# Designing a minibinder for a bacterial PQQ-binding-like beta-propeller repeat protein

Target sequence: MTMEEQPKRAAPKPVAPVEIDQVRYEVVRRARARGFGQDGGVIAAIDLATGKELWTLVVYRTAHDKNEERDVQERYITRLSPANDHAALRVEDEARRAFLVDLKTREVSQADEK

Starting binder sequence: SANDMSAKQAANMIMSMVNNFELSSKAVKEMKKIVKKLSDKKLKKIVADLQKDEEGNLSSPKDQKKALMKAFEKNLSKKELKKAKKILDKHLSQ

Modelled complex:
Amino acid sequence: MTMEEQPKRAAPKPVAPVEIDQVRYEVVRRARARGFGQDGGVIAAIDLATGKELWTLVVYRTAHDKNEERDVQERYITRLSPANDHAALRVEDEARRAFLVDLKTREVSQADEK
Amino acid sequence: SANDMSAKQAANMIMSMVNNFELSSKAVKEMKKIVKKLSDKKLKKIVADLQKDEEGNLSSPKDQKKALMKAFEKNLSKKELKKAKKILDKHLSQ
Repeated sequence: MTMEEQPKRAAPKPVAPVEIDQVRYEVVRRARARGFGQDGGVIAAIDLATGKELWTLVVYRTAHDKNEERDVQERYITRLSPANDHAALRVEDEARRAFLVDLKTREVSQADEK
Repeated sequence: SANDMSAKQAANMIMSMVNNFELSSKAVKEMKKIVKKLSDKKLKKIVADLQKDEEGNLSSPKDQKKALMKAFEKNLSKKELKKAKKILDKHLSQ
């Protein structure tokens, strides 16, 4: 595959944002270009009233690579949903992992797969 | 805001910013050790300063690093700051 012809991975499918308490949580697009060191696994919290990006969070680190096959290593987020009575954001990736992000502290923990 | 964040919550918020940086696992662990040893008062002051500096710190890891370093310079001892700066500067110079 590598030295042969290789198709690039298709662009990740759009992920519906989640709105809680005047904040919109969405996947950051092109996060590597923004300096996060990876394209997948980054979310943003956006103030609905102003459109201002309040914070970003790398939910999980993928391989830190300088010269490696980064597109093979990328793990993209596939779904965002509210959790824990809207106190957390559930983040699912294409590797079938699930994470919970505490929306007050931004602490990340793993959740069970569903 | 009323700064009702606990010291533990403040430490977690600081580390969430650090996790945005392109740092090695070792560097993140070293930074966590520094943050864990900070007094509750310092932790809360650092977060308060970060929240006051909202205008310039929204989106990029580079701007977030600058904001965090500014808050550290205001609130850490010389010894603490030297350690934190070594960690961040090693991963800022390219």

All structures and outcomes here come from a model, and experiments might tell a different story.

## 1. Variant p.Val28Arg

What does p.Val28Arg, in the binder's second helix, do to the starting design?

Result: Predicted binding is stronger, and this variant becomes the current lead. Val28 has no lasting contact with the target, whereas the longer arginine reaches toward target Arg61. Elsewhere, binder Gln9 loses touch with target Lys104. Two nearby positive charges would ordinarily repel, so the contacts do not explain the gain.

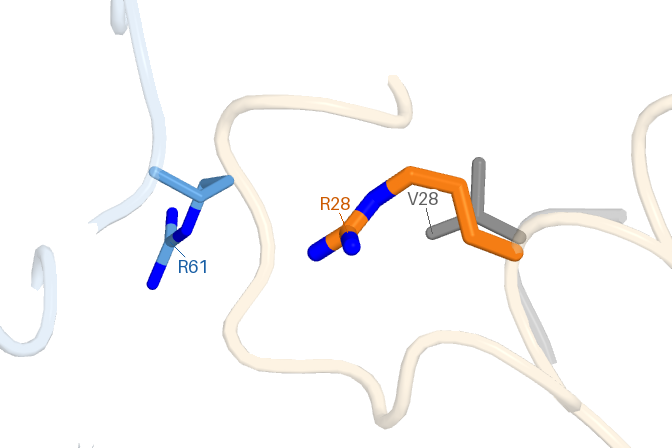
The p.Val28Arg swap near target Arg61, with the old side chain in gray, the new one in orange and the target in blue. Each close-up shows one of several predicted models, with close polar atoms joined by dashes; a bond that most other predictions lack is treated as absent in the text.

## 2. Variant p.Glu22Ala

How does p.Glu22Ala, in the loop after the binder's first helix, compare with the current lead?

Result: It ranks far worse. Glu22 rests against target Gly37, and with alanine the model cannot place the binder reliably. A methyl group may be too short to maintain that contact, and the negative charge is gone too.

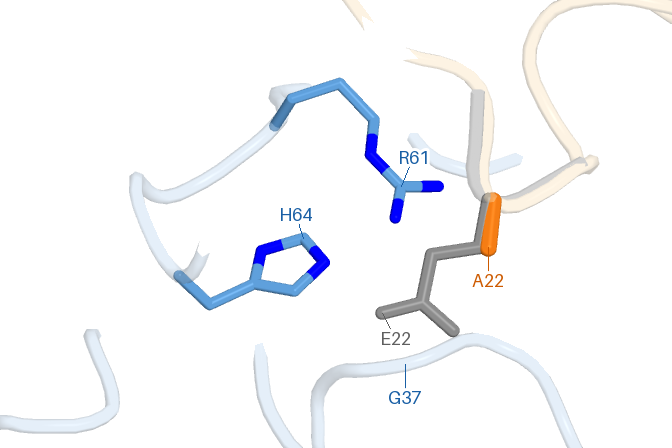
The p.Glu22Ala variant overlaid on the earlier pose, with target Gly37, Arg61 and His64.

## 3. Variant p.Asn20Val

What follows from p.Asn20Val, at the end of the binder's first helix?

Result: Predicted binding is much weaker. Asn20 lies against target Phe36 and Val58 and hydrogen-bonds to the backbone of target Thr56 and Val58. Valine is similar in size but has no amide to pair with a strand's backbone, which probably explains why the variant finds no dependable binding position.

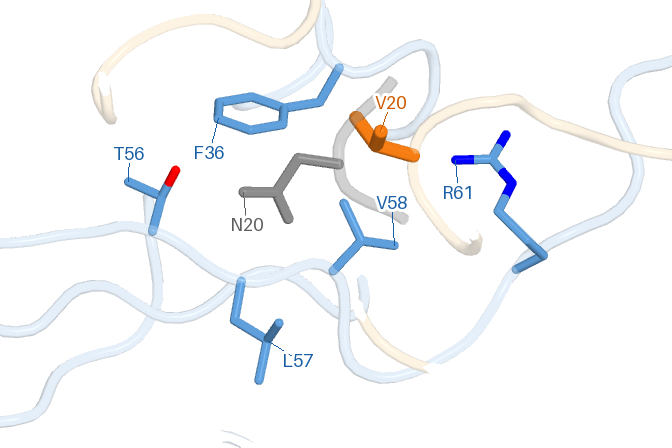
The p.Asn20Val swap beside target Phe36, Thr56, Leu57, Val58 and Arg61.

## 4. Variant p.Glu22Val

How does the binder's loop respond to p.Glu22Val?

Result: The swap is predicted to be harmful, though less so than alanine. The binder's placement again becomes uncertain. Both replacements are short and uncharged, so the site by target Gly37 may need glutamate's reach, its charge or both.

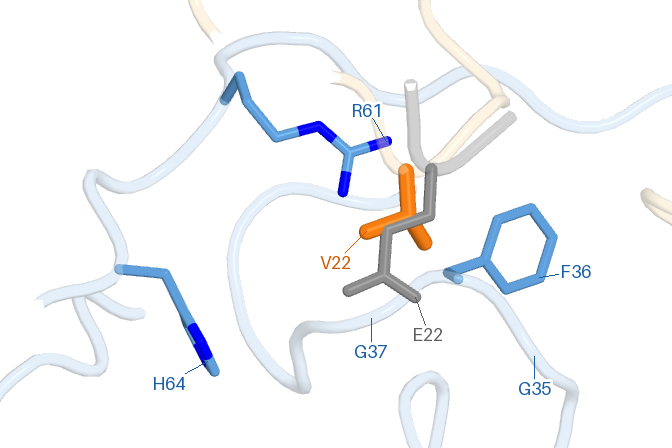
The p.Glu22Val swap with target Gly35, Phe36, Gly37, Arg61 and His64.

## 5. Variant p.Pro61Asp

What is the effect of p.Pro61Asp, at the start of the binder's fourth helix?

Result: This variant ranks far worse. The proline ring sits against target Gly35 and Phe36, while the aspartate variant has no trustworthy docked structure. A rigid, nonpolar ring likely suits this aromatic patch better than a carboxylate that prefers water.

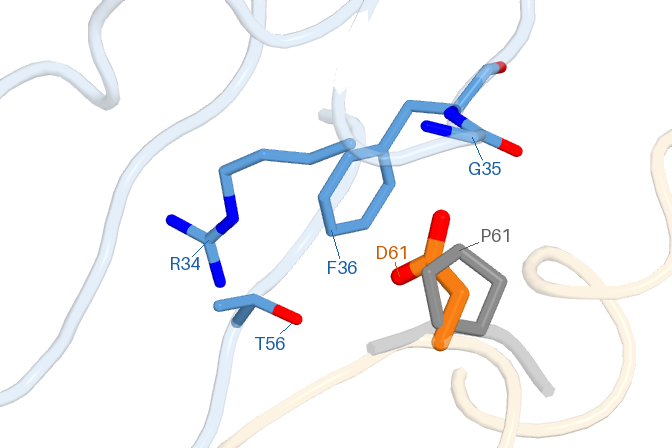
The p.Pro61Asp variant laid over the earlier pose, with target Arg34, Gly35, Phe36 and Thr56.

## 6. Variant p.Asn57Gly

How does p.Asn57Gly, in the loop after the binder's third helix, fare?

Result: It ranks better and takes over as the current lead. Asn57 makes no regular contact, and glycine only grazes target Lys52, Glu53 and Leu54, while binder Ser16 parts from target Arg106. Such light contact explains little. Glycine's backbone freedom may help the loop settle along the target.

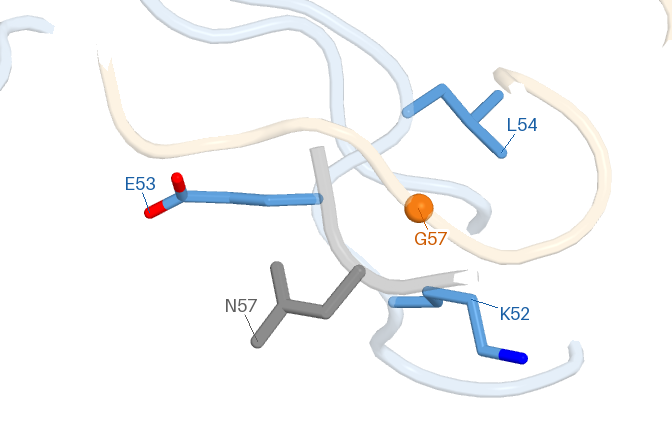
The p.Asn57Gly swap next to target Lys52, Glu53 and Leu54.

## 7. Variant p.Glu22Ala

What does p.Glu22Ala do in a binder that now carries Gly57?

Result: Once more, predicted binding is much weaker. Glu22 still meets target Gly37 in the current lead, and alanine again leaves the docking unresolved. The repeat suggests that the need for this side chain persists despite the change in the other loop.

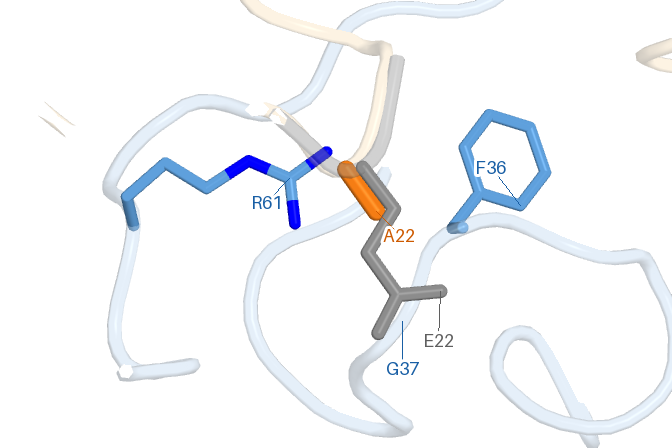
The p.Glu22Ala variant superposed on the earlier pose, with target Phe36, Gly37 and Arg61.

## 8. Variant p.Glu55Lys

What comes of p.Glu55Lys, a charge reversal in the binder's third helix?

Result: The swap is predicted to be helpful and joins Arg28 and Gly57 in the current lead. Glu55 has no stable contact, and lysine merely brushes target Lys52 and Leu54. Elsewhere, binder Glu54 settles against target Trp55, and binder Asp4 and Met5 engage target Lys104, while binder Ser59 loses its backbone hydrogen bond to target Arg34. The benefit may come from these surrounding adjustments more than from lysine's own contacts.

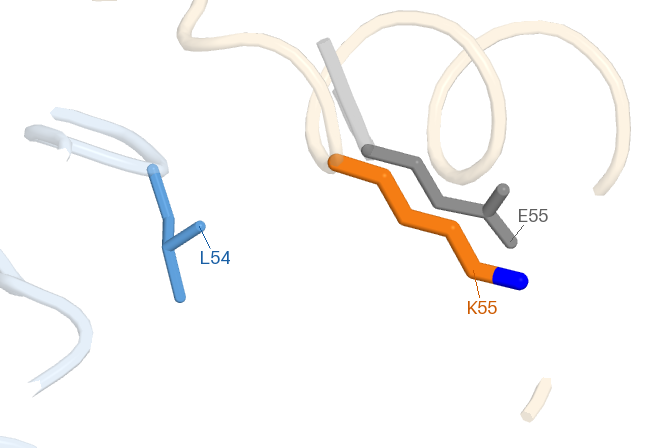
The p.Glu55Lys swap beside target Leu54.

## 9. Variant p.Asp4Asn

Does p.Asp4Asn, near the binder's N-terminus, change the ranking?

Result: It is predicted to be harmless but brings no gain, so the current lead stays. Asp4 hydrogen-bonds through its backbone to target Lys104, which asparagine only skims. Neither that bond nor the negative charge appears essential.

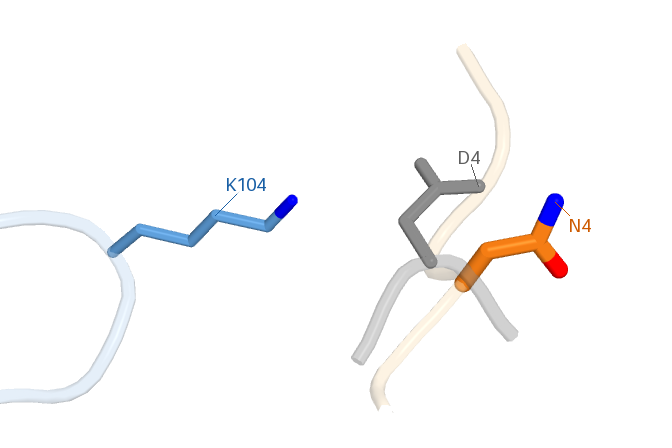
The p.Asp4Asn swap near target Lys104.

## 10. Variant p.Leu58Phe

What happens with p.Leu58Phe, in the loop between the binder's third and fourth helices?

Result: The variant ranks far worse. Leu58 forms backbone-to-backbone hydrogen bonds with target Glu53 and Leu54, and phenylalanine retains only the link to Glu53. Neighboring binder Ser59 loses its contact with target Glu53 and its backbone bond to Thr56, gaining one to Arg34. The bulky ring probably shifts the loop out of alignment.

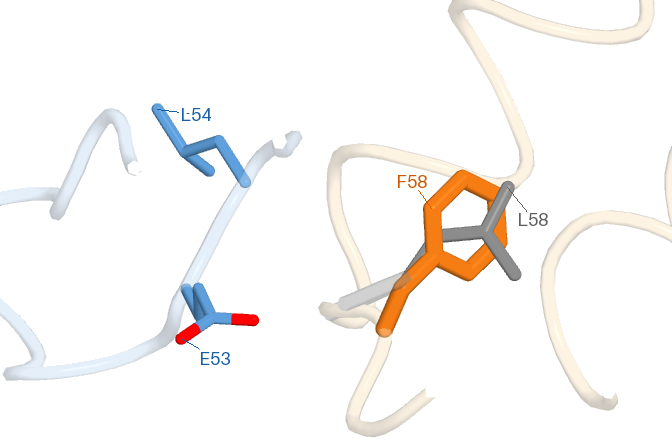
The p.Leu58Phe swap alongside target Glu53 and Leu54.

## 11. Variant p.Gln64Arg

Where does p.Gln64Arg, in the binder's fourth helix, rank?

Result: Predicted binding is about the same, and the swap is not kept. Gln64 hydrogen-bonds to target Thr56. Arginine instead leans on target Phe36 and bonds to the backbone of target Arg34, close to that residue's positive charge. Binder Asn20 picks up a bond to target Thr56, while the binder's N-terminal contacts with target Lys104 and Glu107 lapse. Gains and losses seem to cancel.

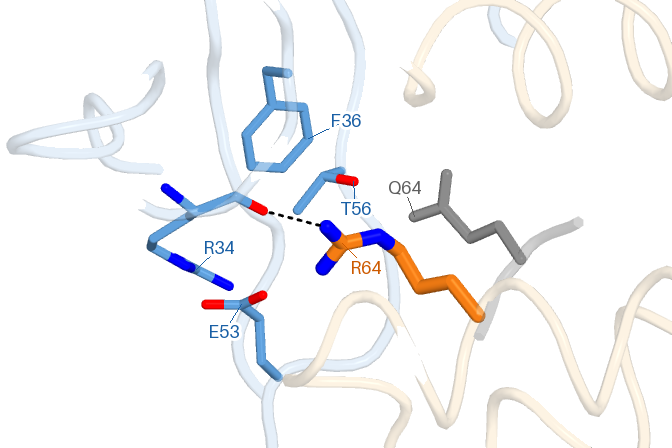
The p.Gln64Arg swap among target Arg34, Phe36, Glu53 and Thr56.

## 12. Variant p.Ser60Glu

How does p.Ser60Glu, just before the binder's fourth helix, affect the design?

Result: Predicted binding is stronger, making this the current lead. Ser60 hardly reaches target Arg34, whereas glutamate forms a salt bridge with it, despite lying near the negative target Glu53. Binder Met5 and Met13 also meet target Thr105, while the contacts with Lys104 and Glu107 drop away. A longer side chain that engages Arg34 plausibly supplies the gain.

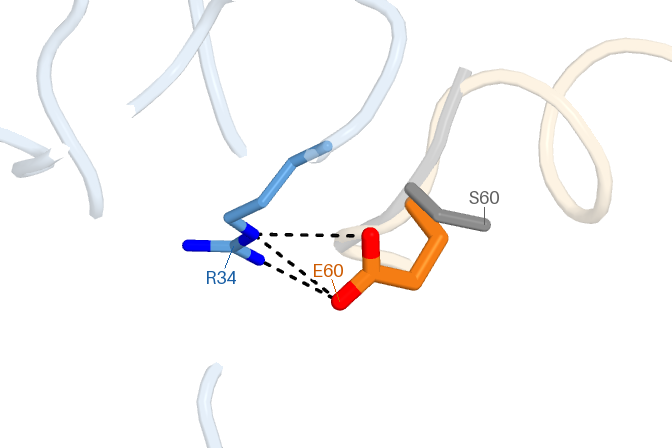
The p.Ser60Glu swap facing target Arg34.

## 13. Variant p.Glu54Leu

What does p.Glu54Leu do in the binder's third helix?

Result: The swap is predicted to be very harmful. Glu54 lies against target Trp55 and forms a salt bridge with target Arg106, but leucine holds no lasting contact. Binder Ser59 also loses its backbone bond to target Thr56. A hydrophobic side chain cannot pair with arginine's charge, and a regained bond from binder Asn12 to target Glu107 apparently does not compensate.

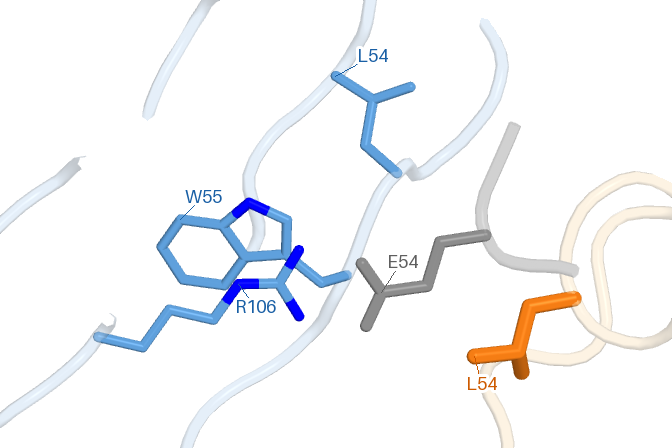
The p.Glu54Leu swap with target Leu54, Trp55 and Arg106.

## 14. Variant p.Leu58Ile

How does p.Leu58Ile, which replaces a binder loop residue with its isomer, compare?

Result: It ranks worse. In the current lead, Leu58 pairs its backbone with target Leu54. Isoleucine pairs with target Glu53 instead, and binder Gly56 gains a backbone bond to target Lys52. Phenylalanine also loses the Leu54 pairing, so leucine's particular shape seems to keep the loop aligned.

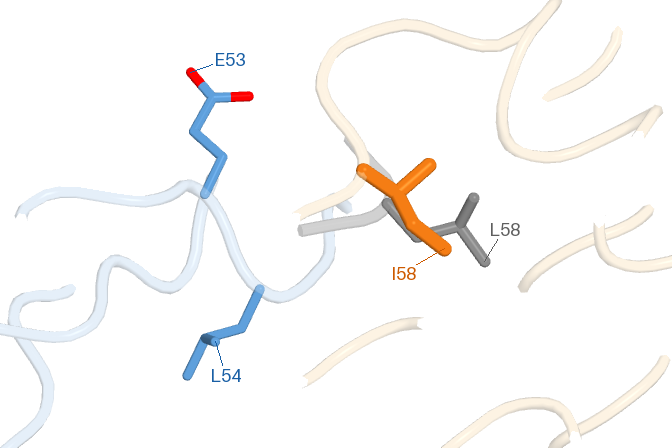
The p.Leu58Ile swap alongside target Glu53 and Leu54.

## 15. Variant p.Ser59Lys

What is the outcome of p.Ser59Lys, in the same binder loop?

Result: Predicted binding is weaker. Ser59 touches and hydrogen-bonds to target Glu53, while its backbone bonds to target Thr56. Lysine still touches Glu53 but loses those bonds, its backbone bonding to target Arg34 instead. The hydrogen bonds from binder Leu58 to target Leu54 and from binder Asn19 to target Val58 also disappear. Serine's small size and hydroxyl seem to matter more than a charge complementary to Glu53.

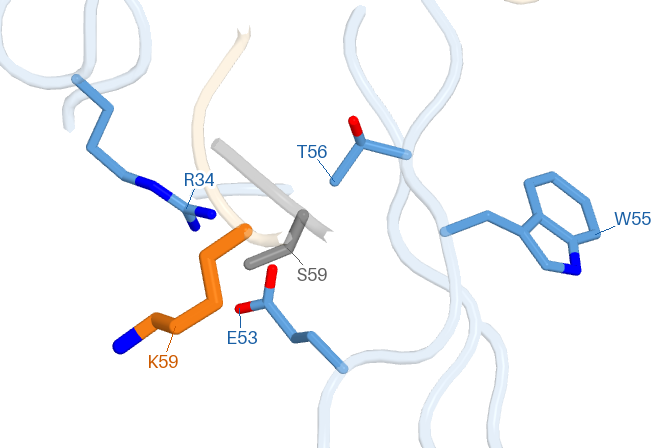
The p.Ser59Lys swap amid target Arg34, Glu53, Trp55 and Thr56.

## 16. Variant p.Glu60Leu

What happens when p.Glu60Leu puts a nonpolar residue in this binder loop?

Result: The variant ranks level with the current lead, which keeps Glu60. Leucine gives up the salt bridge but lies against target Arg34 and removes the like-charge pairing with target Glu53. Since glutamate outperforms serine and leucine matches glutamate, reaching Arg34 may matter more than carrying a charge.

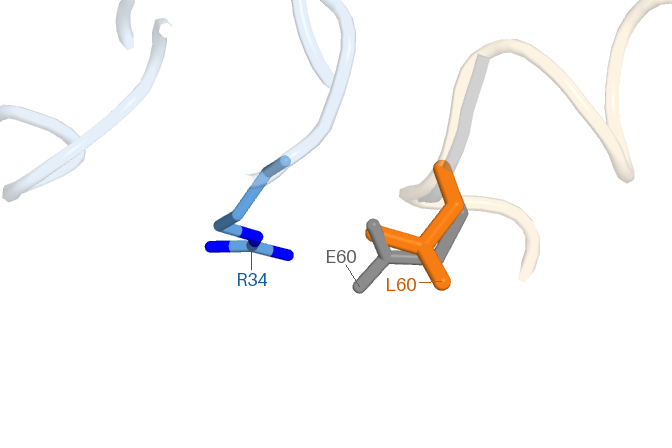
The p.Glu60Leu swap facing target Arg34.

## 17. Variant p.Glu54Asn

How does the polar swap p.Glu54Asn fare in the binder's third helix?

Result: Predicted binding is much weaker. Asparagine loses both the contact with target Trp55 and the salt bridge to target Arg106, and only glances off target Leu54. Taken with the leucine variant, this suggests that the site needs glutamate's length and negative charge, with polarity alone being insufficient.

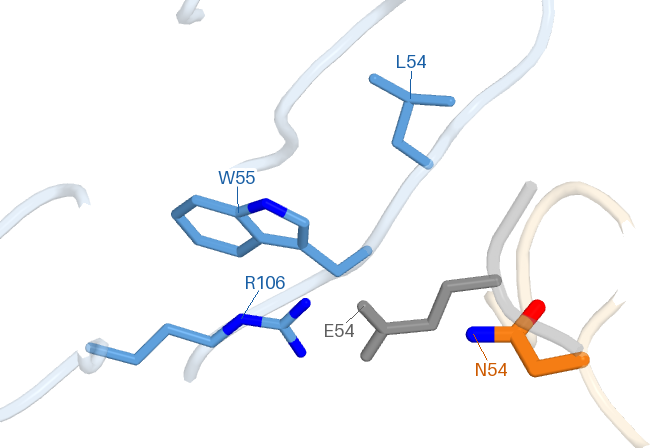
The p.Glu54Asn swap with target Leu54, Trp55 and Arg106.

## 18. Variant p.Ser59Glu

What does p.Ser59Glu do in the loop before the binder's fourth helix?

Result: It ranks far worse. Serine bonds to target Glu53 and Thr56, but with glutamate the model settles on no reliable complex. Long side chains of either charge fare poorly here, suggesting limited room, and repulsion from target Glu53 may add to glutamate's cost.

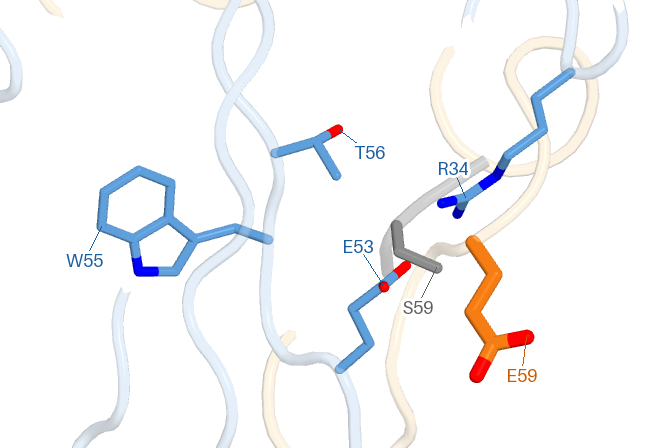
The p.Ser59Glu variant overlaid on the earlier pose, with target Arg34, Glu53, Trp55 and Thr56.

## What this target wants from a binder

The best design is variant 12, p.Val28Arg + p.Glu55Lys + p.Asn57Gly + p.Ser60Glu. It ranks far better than the start, and its interface is predicted with confidence.

Final binder sequence: SANDMSAKQAANMIMSMVNNFELSSKARKEMKKIVKKLSDKKLKKIVADLQKDEKGGLSEPKDQKKALMKAFEKNLSKKELKKAKKILDKHLSQ

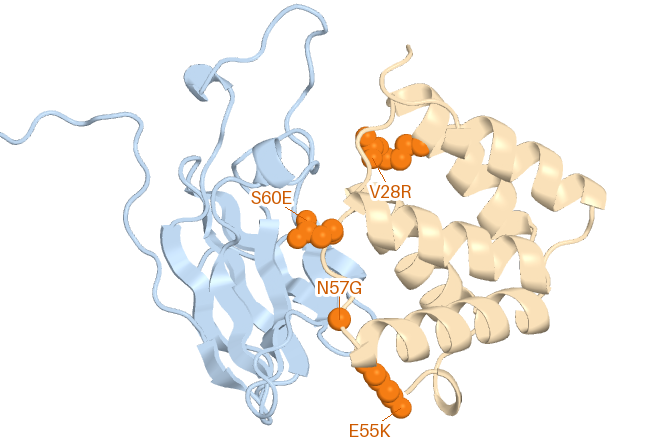
The whole final complex, with the target in pale blue, the binder in pale orange and side chains that differ from the start as orange spheres.

The predictions favor a binder that hydrogen-bonds along the target strand from Leu54 to Val58. Binder Asn20 offers an amide to that backbone, Leu58 pairs its own backbone with target Leu54, and a small Ser59 links target Glu53 and Thr56. Around these, the model prefers binder Glu54 against target Trp55 and Arg106, Glu22 by target Gly37, and Pro61 against target Gly35 and Phe36.

Binder position 60 appears to need enough length to reach target Arg34, with glutamate or leucine serving equally. Arg28, Lys55 and Gly57 are also favored, for less clear reasons, while positions 4 and 64 tolerate the swaps tried.

The predictions argue against valine at binder position 20, short nonpolar residues at 22, neutral replacements at 54, phenylalanine or isoleucine at 58, long charged side chains at 59, and aspartate at 61.